# Nanobody substitutions at the surface of an actinomycete carrier domain

The target is a carrier domain-containing protein from Actinomycetes.

Target sequence: MTTPDPELVAVLRRHLPELAEDTPIAEDTPLAELGLDSMRAVDLLFDIEDTFGVVLPDEALRADTFTSPAGLRAALDRARSGVSG

Starting nanobody (numbered sequentially, not by an antibody scheme): QVQLVESGGGLVQAGGTLKLSCAASGSLSDDARVAWYRQAPGKQRELVASILSADLIFYADSVKGRFTISKDNAENTLYLRMNSLKPEDTAVYYCKALERYYHRSVSYWGQGTQVTVSS

The predicted pose of the binder on its target:
């Protein structure tokens, strides 16, 4: 089981307050199962843009971007490389 | 160098209406993401409403149908109209703006305005 980037995990945990601090988050874990609903996803988008200084496309909330940490990682990697997607 | 200043808070009876304003002391771009947050005593700050773009407006379930977020780009002002207020809406309300410039983003927060809803 692959552990996600610690910086991304710290941001995720801020938006999943019901999740115990010592529970690991796997890259393919469905974030909805951890309590991420649509409003928390909007707040998480703000936090990601602020924390990493990036711009995510508006369509990020309509795509599978917020389904799992892997989806978030992929979107973040695209934004950091300057490729719109 | 954008400063956000909230106003319009106060004491209101349950069922009442309040309109919060958030004035920016500099130009915000027309596509800045904007939001209202609130923090009740002893609780974490929570997102209440946001405009991510003209087509993407979101509300917390607890305020949906009662609150309306809007933005006046010409006046550099963000609004939150709050109808049918409940004691549970009592909180300090903060506005947030996130500027997106090329591939970077910068966020700004207001200092907050108190809303108290008496039963």
């Amino acid at each position: 089981m692959t552990t996600p980037d610690p910086e991304l995990v710290a941001v995720l945990r801020r938006h999943l307050p019901e999740l115990a601090e010592d529970t690991p988050i796997a890259e393919d874990t469905p974030l909805a199962e951890l309590g991420l609903d649509s409003m928390r996803a909007v707040d998480l988008l703000f936090d990601i843009e602020d924390t990493f200084g990036v711009v995510l496309p508006d369509e990020a909330l309509r795509a599978d971007t917020f389904t799992s940490p892997a989806g978030l990682r992929a979107a973040l990697d695209r934004a950091r490389s300057g490729v719109s997607g | 160098q954008v400063q956000l200043v909230e106003s319009g808070g106060g004491l209101v009876q349950a069922g009442g209406t309040l309109k919060l304003s958030c004035a920016a002391s500099g130009s915000l771009s027309d596509d800045a993401r904007v939001a209202w947050y609130r923090q009740a005593p002893g609780k974490q700050r929570e997102l209440v409403a946001s405009i991510l773009s003209a087509d993407l407006i979101f509300y917390a379930d607890s305020v949906k149908g009662r609150f309306t977020i809007s933005k006046d780009n010409a006046e550099n002002t963000l609004y939150l109209r709050m109808n049918s207020l409940k004691p549970e809406d009592t909180a300090v309300y903060y506005c947030k703006a996130l500027e997106r410039y090329y591939h970077r983003s910068v966020s700004y927060w207001g200092q907050g305005t108190q809303v108290t809803v008496s039963s």

Every structure and binding effect described here came from computation, not experiment.

## The CDR loops along the target's helices

In round 1, relative to the starting baseline, Arg33Leu with Ser105Met seemed to strongly disfavor complex formation in the model. The binder's Arg33, in CDR1, had lain against target Leu45 and Phe46, formed salt bridges with Glu49 and Asp58, and hydrogen-bonded to the target's Leu56 backbone. Ser105, in CDR3, had hydrogen-bonded to the backbone of target Glu49 and Val54. Neither replacement side chain can make such bonds, and no reliable complex emerged.

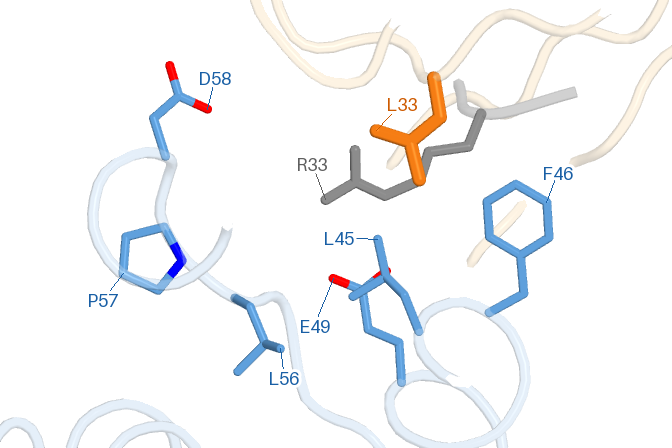
Arg33Leu beside target Leu45, Phe46, Glu49 and Asp58, with the old side chain gray, the new one orange and target residues blue. These views use one predicted model apiece and draw its polar contacts as dashes; only those that persist from model to model count as bonds in the text.

Round 2 tested Leu52Val and Phe58Ile in CDR2. This binder was predicted to bind about as strongly as the baseline, which was kept. Val52 retained target Val42 but lost Phe46 and Leu61, while Ile58 also held Val42 and exchanged Leu61 for Ser38 and Met39. The binder's Leu56 picked up Leu61, suggesting that this hydrophobic patch could be covered in several ways.

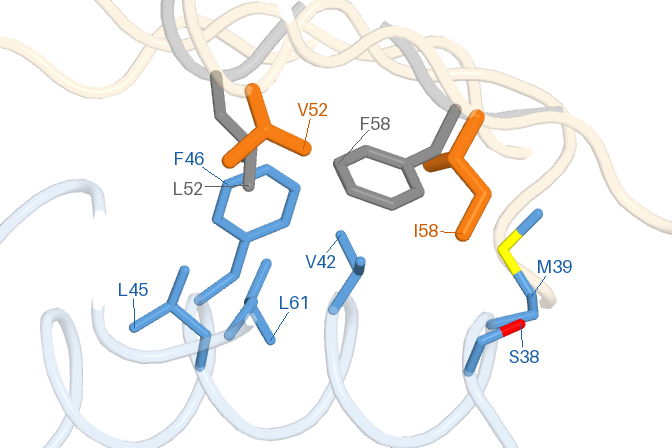
Leu52Val and Phe58Ile with target Met39, Val42, Phe46 and Leu61.

In round 3, the predicted effect of Leu56Phe and Ser105Asp on binding was severely detrimental. The binder's Leu56, in CDR2, had rested on target Asp58 and Arg62, but the variant could not be placed with confidence. Aspartate at 105 would face backbone carbonyls and acidic Glu49, a plausible repulsion, although the bulkier phenylalanine could also have been responsible.

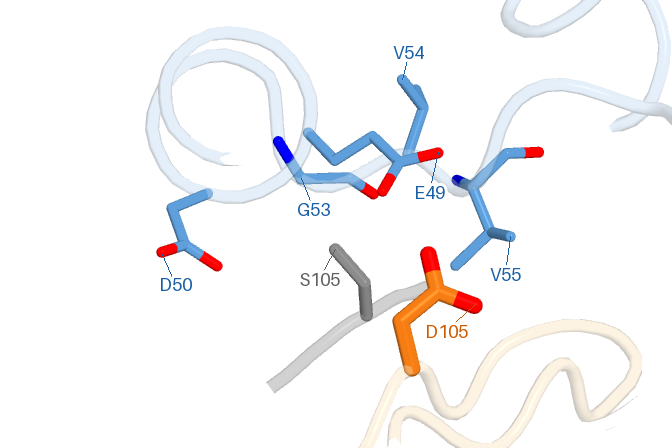
Ser105Asp with target Glu49, Asp50, Gly53 and Val54.

## The margins of the interface

With Val34Trp and Arg104Thr in round 4, modelled target engagement was comparable to the baseline, and neither was adopted. Before and after, binder position 34 only grazed target Phe46, and position 104 only brushed Gly53 and Val55. Such marginal contact probably explained the tolerance of large changes in size and charge.

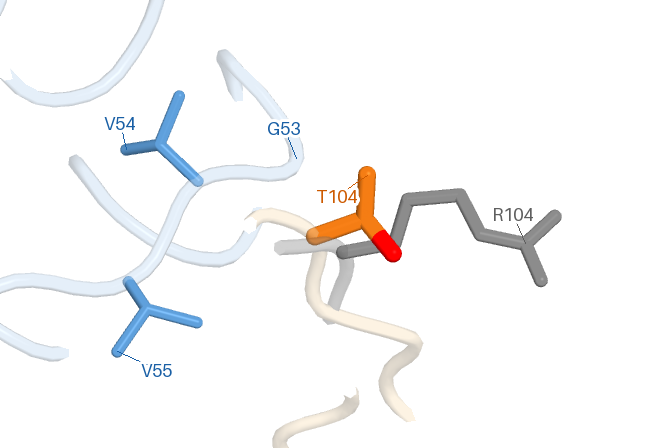
Arg104Thr near target Gly53, Val54 and Val55.

Relative to the baseline, Tyr101Arg in round 5 was predicted to favor complex formation, and it was carried forward. Neither side chain at this CDR3 position touched the target consistently. Elsewhere, the binder's Lys96 gained a salt bridge to target Asp50, Ser50 left target Phe46, and Leu61 passed from binder Leu52 and Phe58 to Arg33 and Leu56. The effect was presumably indirect, and the contacts did not explain it.

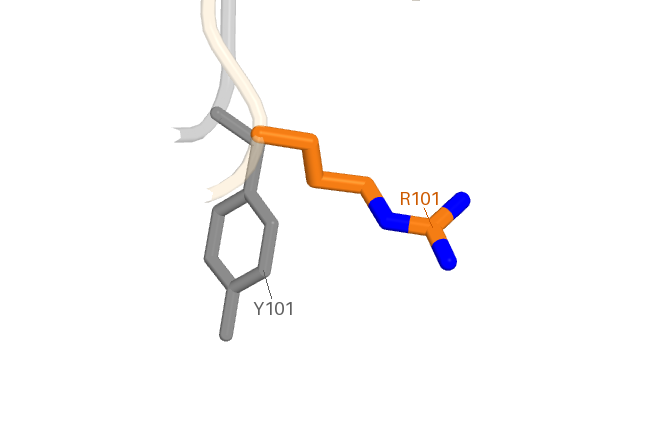
Tyr101Arg, with no target residue near enough to be drawn.

## Around target Phe46 and Asp58

Round 6 combined Leu52Ser with Lys96Arg. This binder was expected to bind far more weakly than the baseline. Arg96 preserved lysine's contact with target Phe46 and its salt bridge to Asp50. Ser52, however, gave up leucine's packing against target Val42, Leu45 and Phe46. Since valine had been tolerated there, loss of hydrophobic character was the likelier cause, though the pair was not separated.

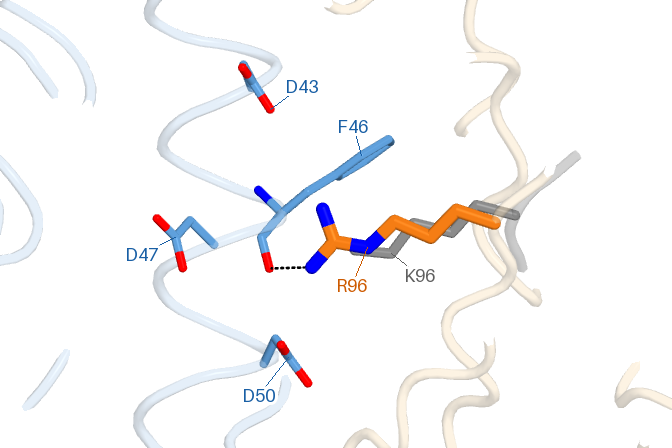
Lys96Arg among target Asp43, Phe46, Asp47 and Asp50.

The computed effect of Ser53Gly and Tyr59Trp, both in CDR2, was detrimental in round 7. The binder's Ser53 had only skimmed target Asp58, and glycine made no lasting contact. Trp59, like tyrosine, scarcely reached target Met39. Glycine may have loosened the loop, but the contacts offered no clear explanation.

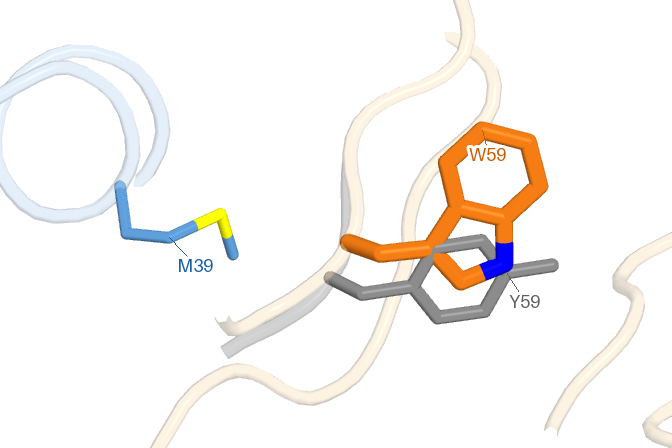
Tyr59Trp near target Met39.

After Leu98Arg and Arg104His in round 8, predicted engagement was greatly reduced from the baseline. Leu98, in CDR3, had packed against target Phe46 and Glu49. Arginine kept these contacts and added salt bridges to Glu49 and Asp50, while His104 remained peripheral. The binder's Ser105, however, lost its hydrogen bond to Glu49 and its packing on Gly53. The new ion pairs may not have repaid the disturbance of the loop and the cost of stripping water from charged groups.

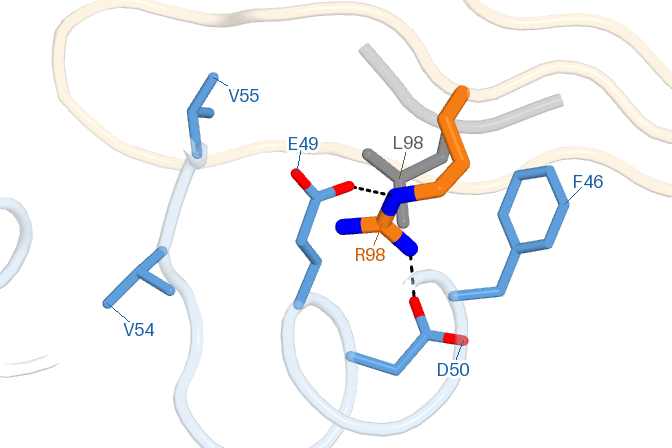
Leu98Arg with target Phe46, Glu49 and Asp50.

In round 9, Ser53Asn with Leu98Phe seemed to disfavor the modelled complex relative to the baseline. Asn53 gained a hydrogen bond to target Asp58, but Phe98 held only Phe46 and lost Glu49. The binder's Arg33 also stopped packing on Glu49 and Leu61, and Ala35 left Phe46. The aromatic ring may have fitted this site less well than leucine.

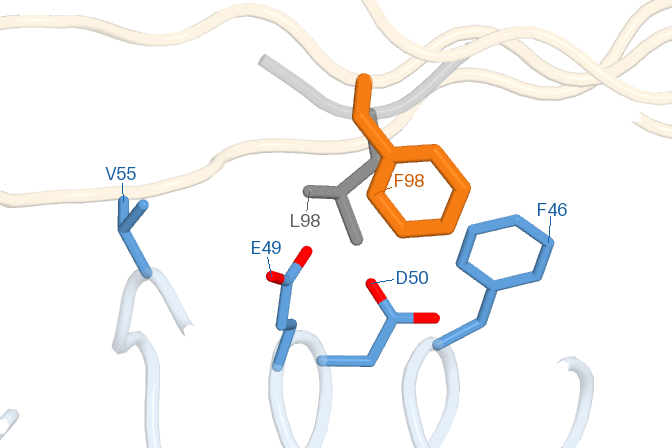
Leu98Phe with target Phe46, Glu49, Asp50 and Val55.

Round 10 examined Arg33Tyr and Ser53Lys. This binder was predicted to bind more weakly than the baseline. Tyr33 still packed against target Leu45, Phe46 and Leu61, but lacked arginine's salt bridge to Glu49 and hydrogen bond to the Leu56 backbone. The binder's Arg100 took up both bonds, perhaps limiting the damage. Lys53 paired with target Asp58, though close to the like charge of Arg62.

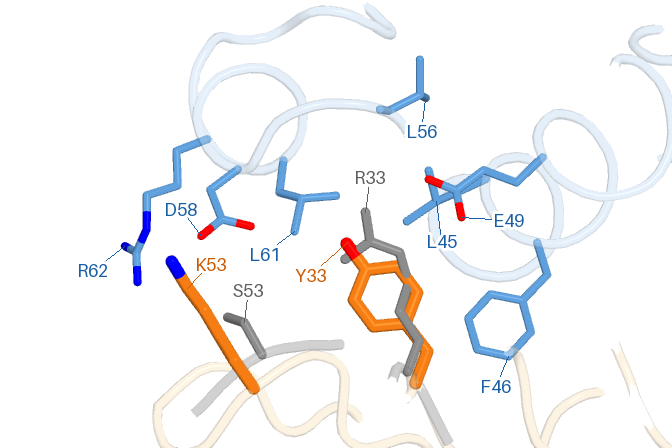
Arg33Tyr and Ser53Lys with target Phe46, Glu49, Leu56, Asp58 and Arg62.

In round 11, the predicted effect of Ala35Arg and Tyr59Phe was strongly detrimental, and no credible binding arrangement was found. The binder's Ala35 had sat directly against target Phe46, whereas Tyr59 had hardly touched Met39. Crowding by the long, charged arginine seemed a likelier cause than the loss of a peripheral hydroxyl.

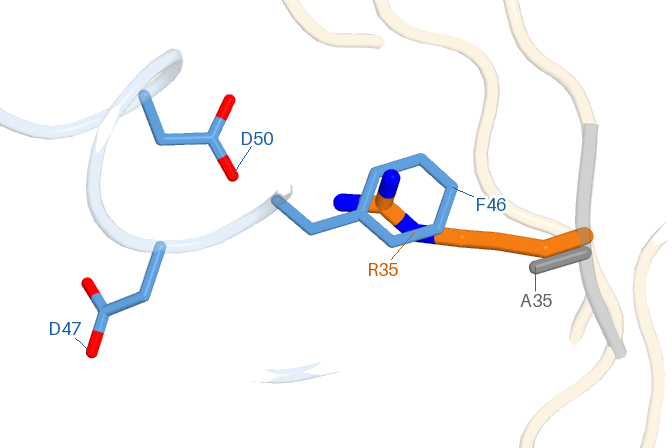
Ala35Arg laid onto the earlier design's pose, with target Phe46, Asp47 and Asp50.

## CDR2, CDR3 and the target loop from Gly53 to Leu56

With Leu56Met and Ser105Ala in round 12, computed engagement improved, and this variant became the baseline. Met56 lay against target Leu61, as leucine had. Ala105 gave up serine's side-chain hydrogen bonds but packed on target Glu49, Gly53 and Val54, keeping the backbone-to-backbone bond with Gly53. The hydroxyl was thus dispensable, and small size may have mattered more, consistent with the methionine and aspartate variants. The gain could not be assigned to either substitution alone.

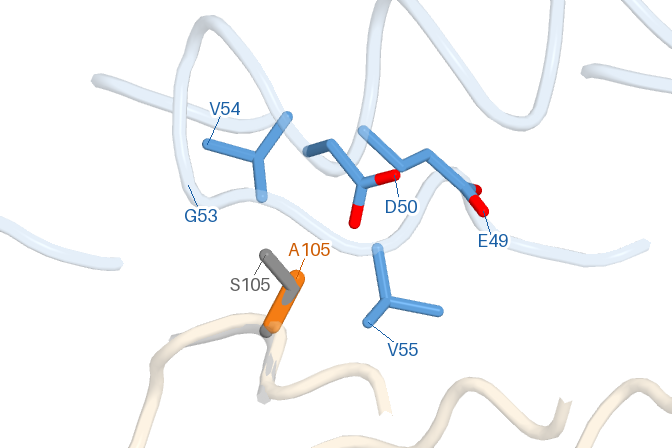
Ser105Ala with target Glu49, Gly53, Val54 and Val55.

Relative to that baseline, Ser53Lys with Arg100Glu in round 13 was predicted to favor complex formation, and both were retained. Lys53 packed against target Asp58, this time without a salt bridge, and Glu100 rested on Val55 as arginine had. The binder's Arg33 regained a contact with Leu61 lost in the previous round. These modest changes did not clearly explain the gain, but they suggested that Lys53 had not been the main liability in round 10.

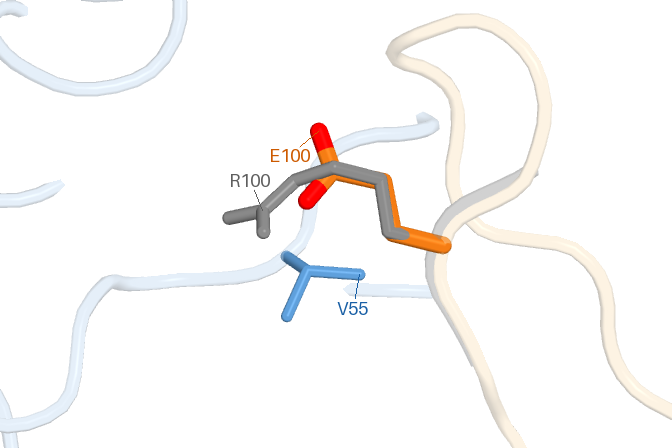
Arg100Glu beside target Val55.

## Binder positions facing Phe46 and Glu49

Round 14 introduced Leu98Arg and His103Leu. This binder was expected to bind more weakly than the baseline. Arg98 again formed a salt bridge with target Glu49, while Leu103, like histidine, made only glancing contact. The binder's Arg33 lost its packing on Glu49, though it gained a salt bridge to Asp58, and Ala105 lost its backbone bond to Gly53. As in round 8, arginine at 98 appeared to unsettle its neighbors.

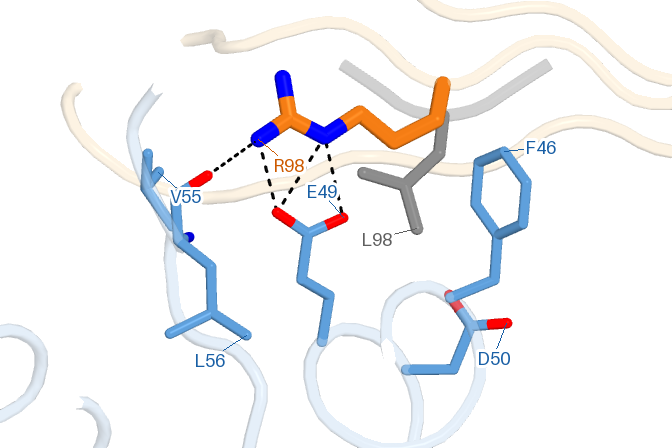
Leu98Arg with target Phe46, Glu49, Asp50 and Leu56.

In round 15, the modelled effect of Arg33Ile alone was highly detrimental. Isoleucine touched only target Phe46, giving up Leu45, Leu61, the Glu49 salt bridge and the hydrogen bond to the Leu56 backbone. This single substitution isolated the importance of Arg33, whose long stem and charged tip seemed to serve nonpolar and polar partners at once.

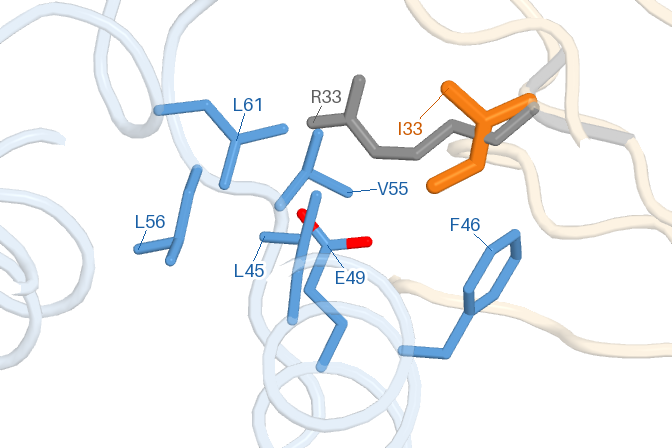
Arg33Ile with target Leu45, Phe46, Glu49, Leu56 and Leu61.

With Arg33Trp and Met56Phe in round 16, predicted engagement fell far below the baseline, and the model settled on no dependable complex. Tryptophan could not supply arginine's charge for target Glu49, and phenylalanine replaced a flexible side chain against Leu61 with a rigid ring. Phe56 had also featured in round 3, but it was never tested alone.

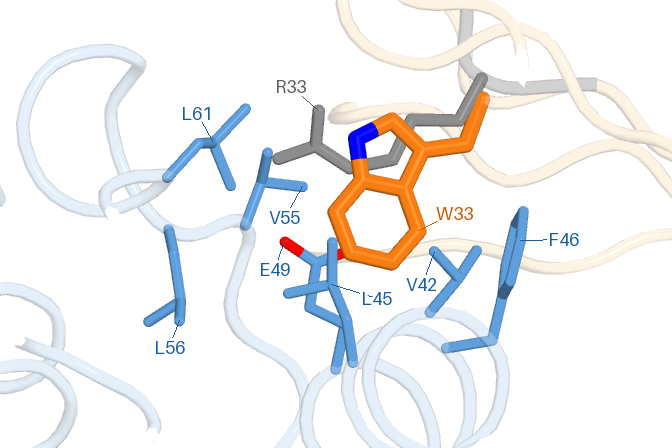
Arg33Trp laid onto the earlier design's pose, with target Leu45, Phe46, Glu49 and Leu61.

In round 17, Val34Gln with Leu98Lys seemed to sharply disfavor the computed complex relative to the baseline. Gln34, like valine, only grazed target Phe46. Lys98 formed a salt bridge with Asp50 and touched Glu49 and Val55, but left Phe46, while the binder's Ala105 lost contact with Glu49. Trading hydrophobic packing for an ion pair probably cost more than it returned, although glutamine may have contributed.

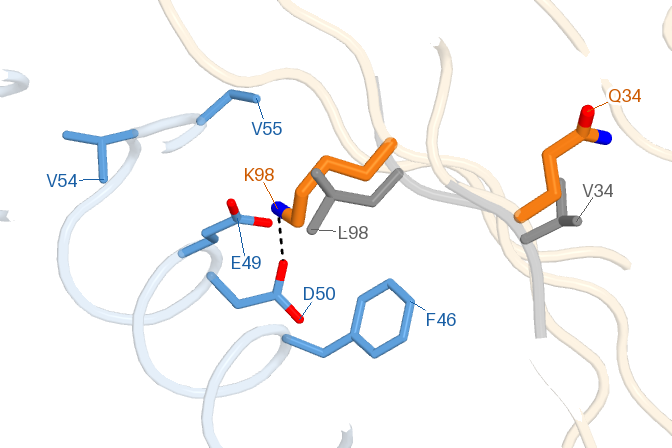
Leu98Lys and Val34Gln with target Phe46, Glu49, Asp50 and Val55.

Round 18 paired Arg33Lys with Leu98Arg. This binder was predicted to bind far more weakly than the baseline. Lys33 retained only target Phe46, suggesting that positive charge could not replace arginine's reach and hydrogen-bonding geometry. Arg98 paired with Glu49 but left Phe46, and the binder's Ala105 came away from target Gly53.

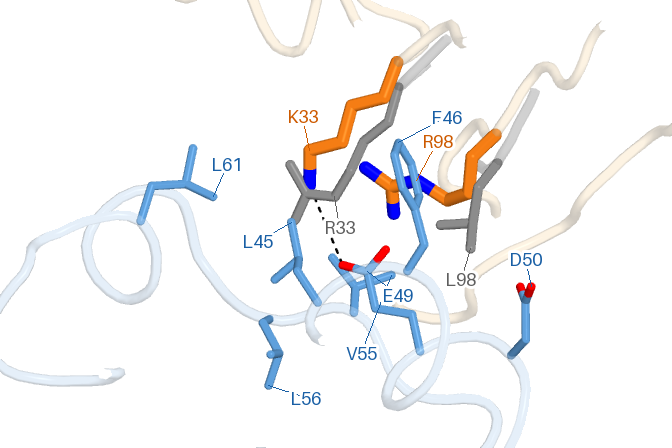
Arg33Lys and Leu98Arg with target Leu45, Phe46, Glu49 and Leu56.

## What the target wants from a binder

The best design was that of round 13, carrying Ser53Lys, Leu56Met, Arg100Glu, Tyr101Arg and Ser105Ala. It had a confidently modelled interface and was predicted to bind far better than the starting nanobody.

Final sequence: QVQLVESGGGLVQAGGTLKLSCAASGSLSDDARVAWYRQAPGKQRELVASILKADMIFYADSVKGRFTISKDNAENTLYLRMNSLKPEDTAVYYCKALEERYHRAVSYWGQGTQVTVSS

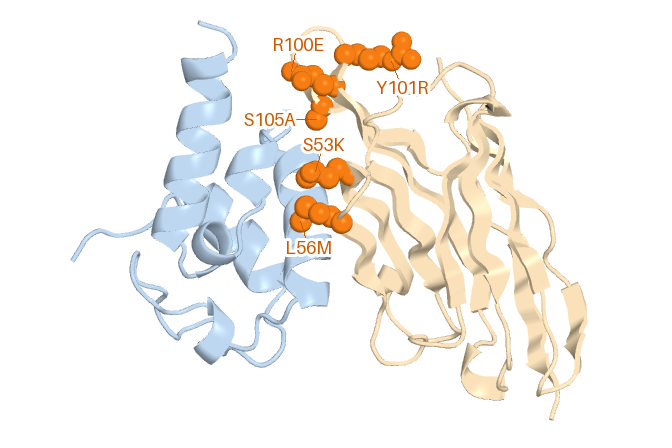
The whole final complex, with the target pale blue, the binder pale orange and side chains that differ from the start as orange spheres.

The predictions favored nonpolar cover for the target's helical face. Binder Ala35, Leu52 and Leu98 surrounded target Phe46, Leu52 and Phe58 covered Val42, and the flexible Met56 met Leu61. Framework Leu47, never varied, lay against target Met39 and Val42.

They also favored specific polar partners, above all arginine at binder position 33, which reached target Glu49 and the Leu56 backbone. Binder Lys96 and Ser107 engaged Asp50, and Tyr37 hydrogen-bonded to Asp43. A small, uncharged residue at 105 suited the close approach to target Gly53. Lys53, Glu100 and Arg101 accompanied predicted gains for less clear reasons.

The predictions argued against replacing Arg33 and, less firmly because these changes came in pairs, against a large residue at 35, serine at 52, phenylalanine at 56, methionine or aspartate at 105, and a basic or aromatic residue at 98. Although this target surface is acidic, the models did not favor extra salt bridges that came at the expense of existing packing and backbone bonds.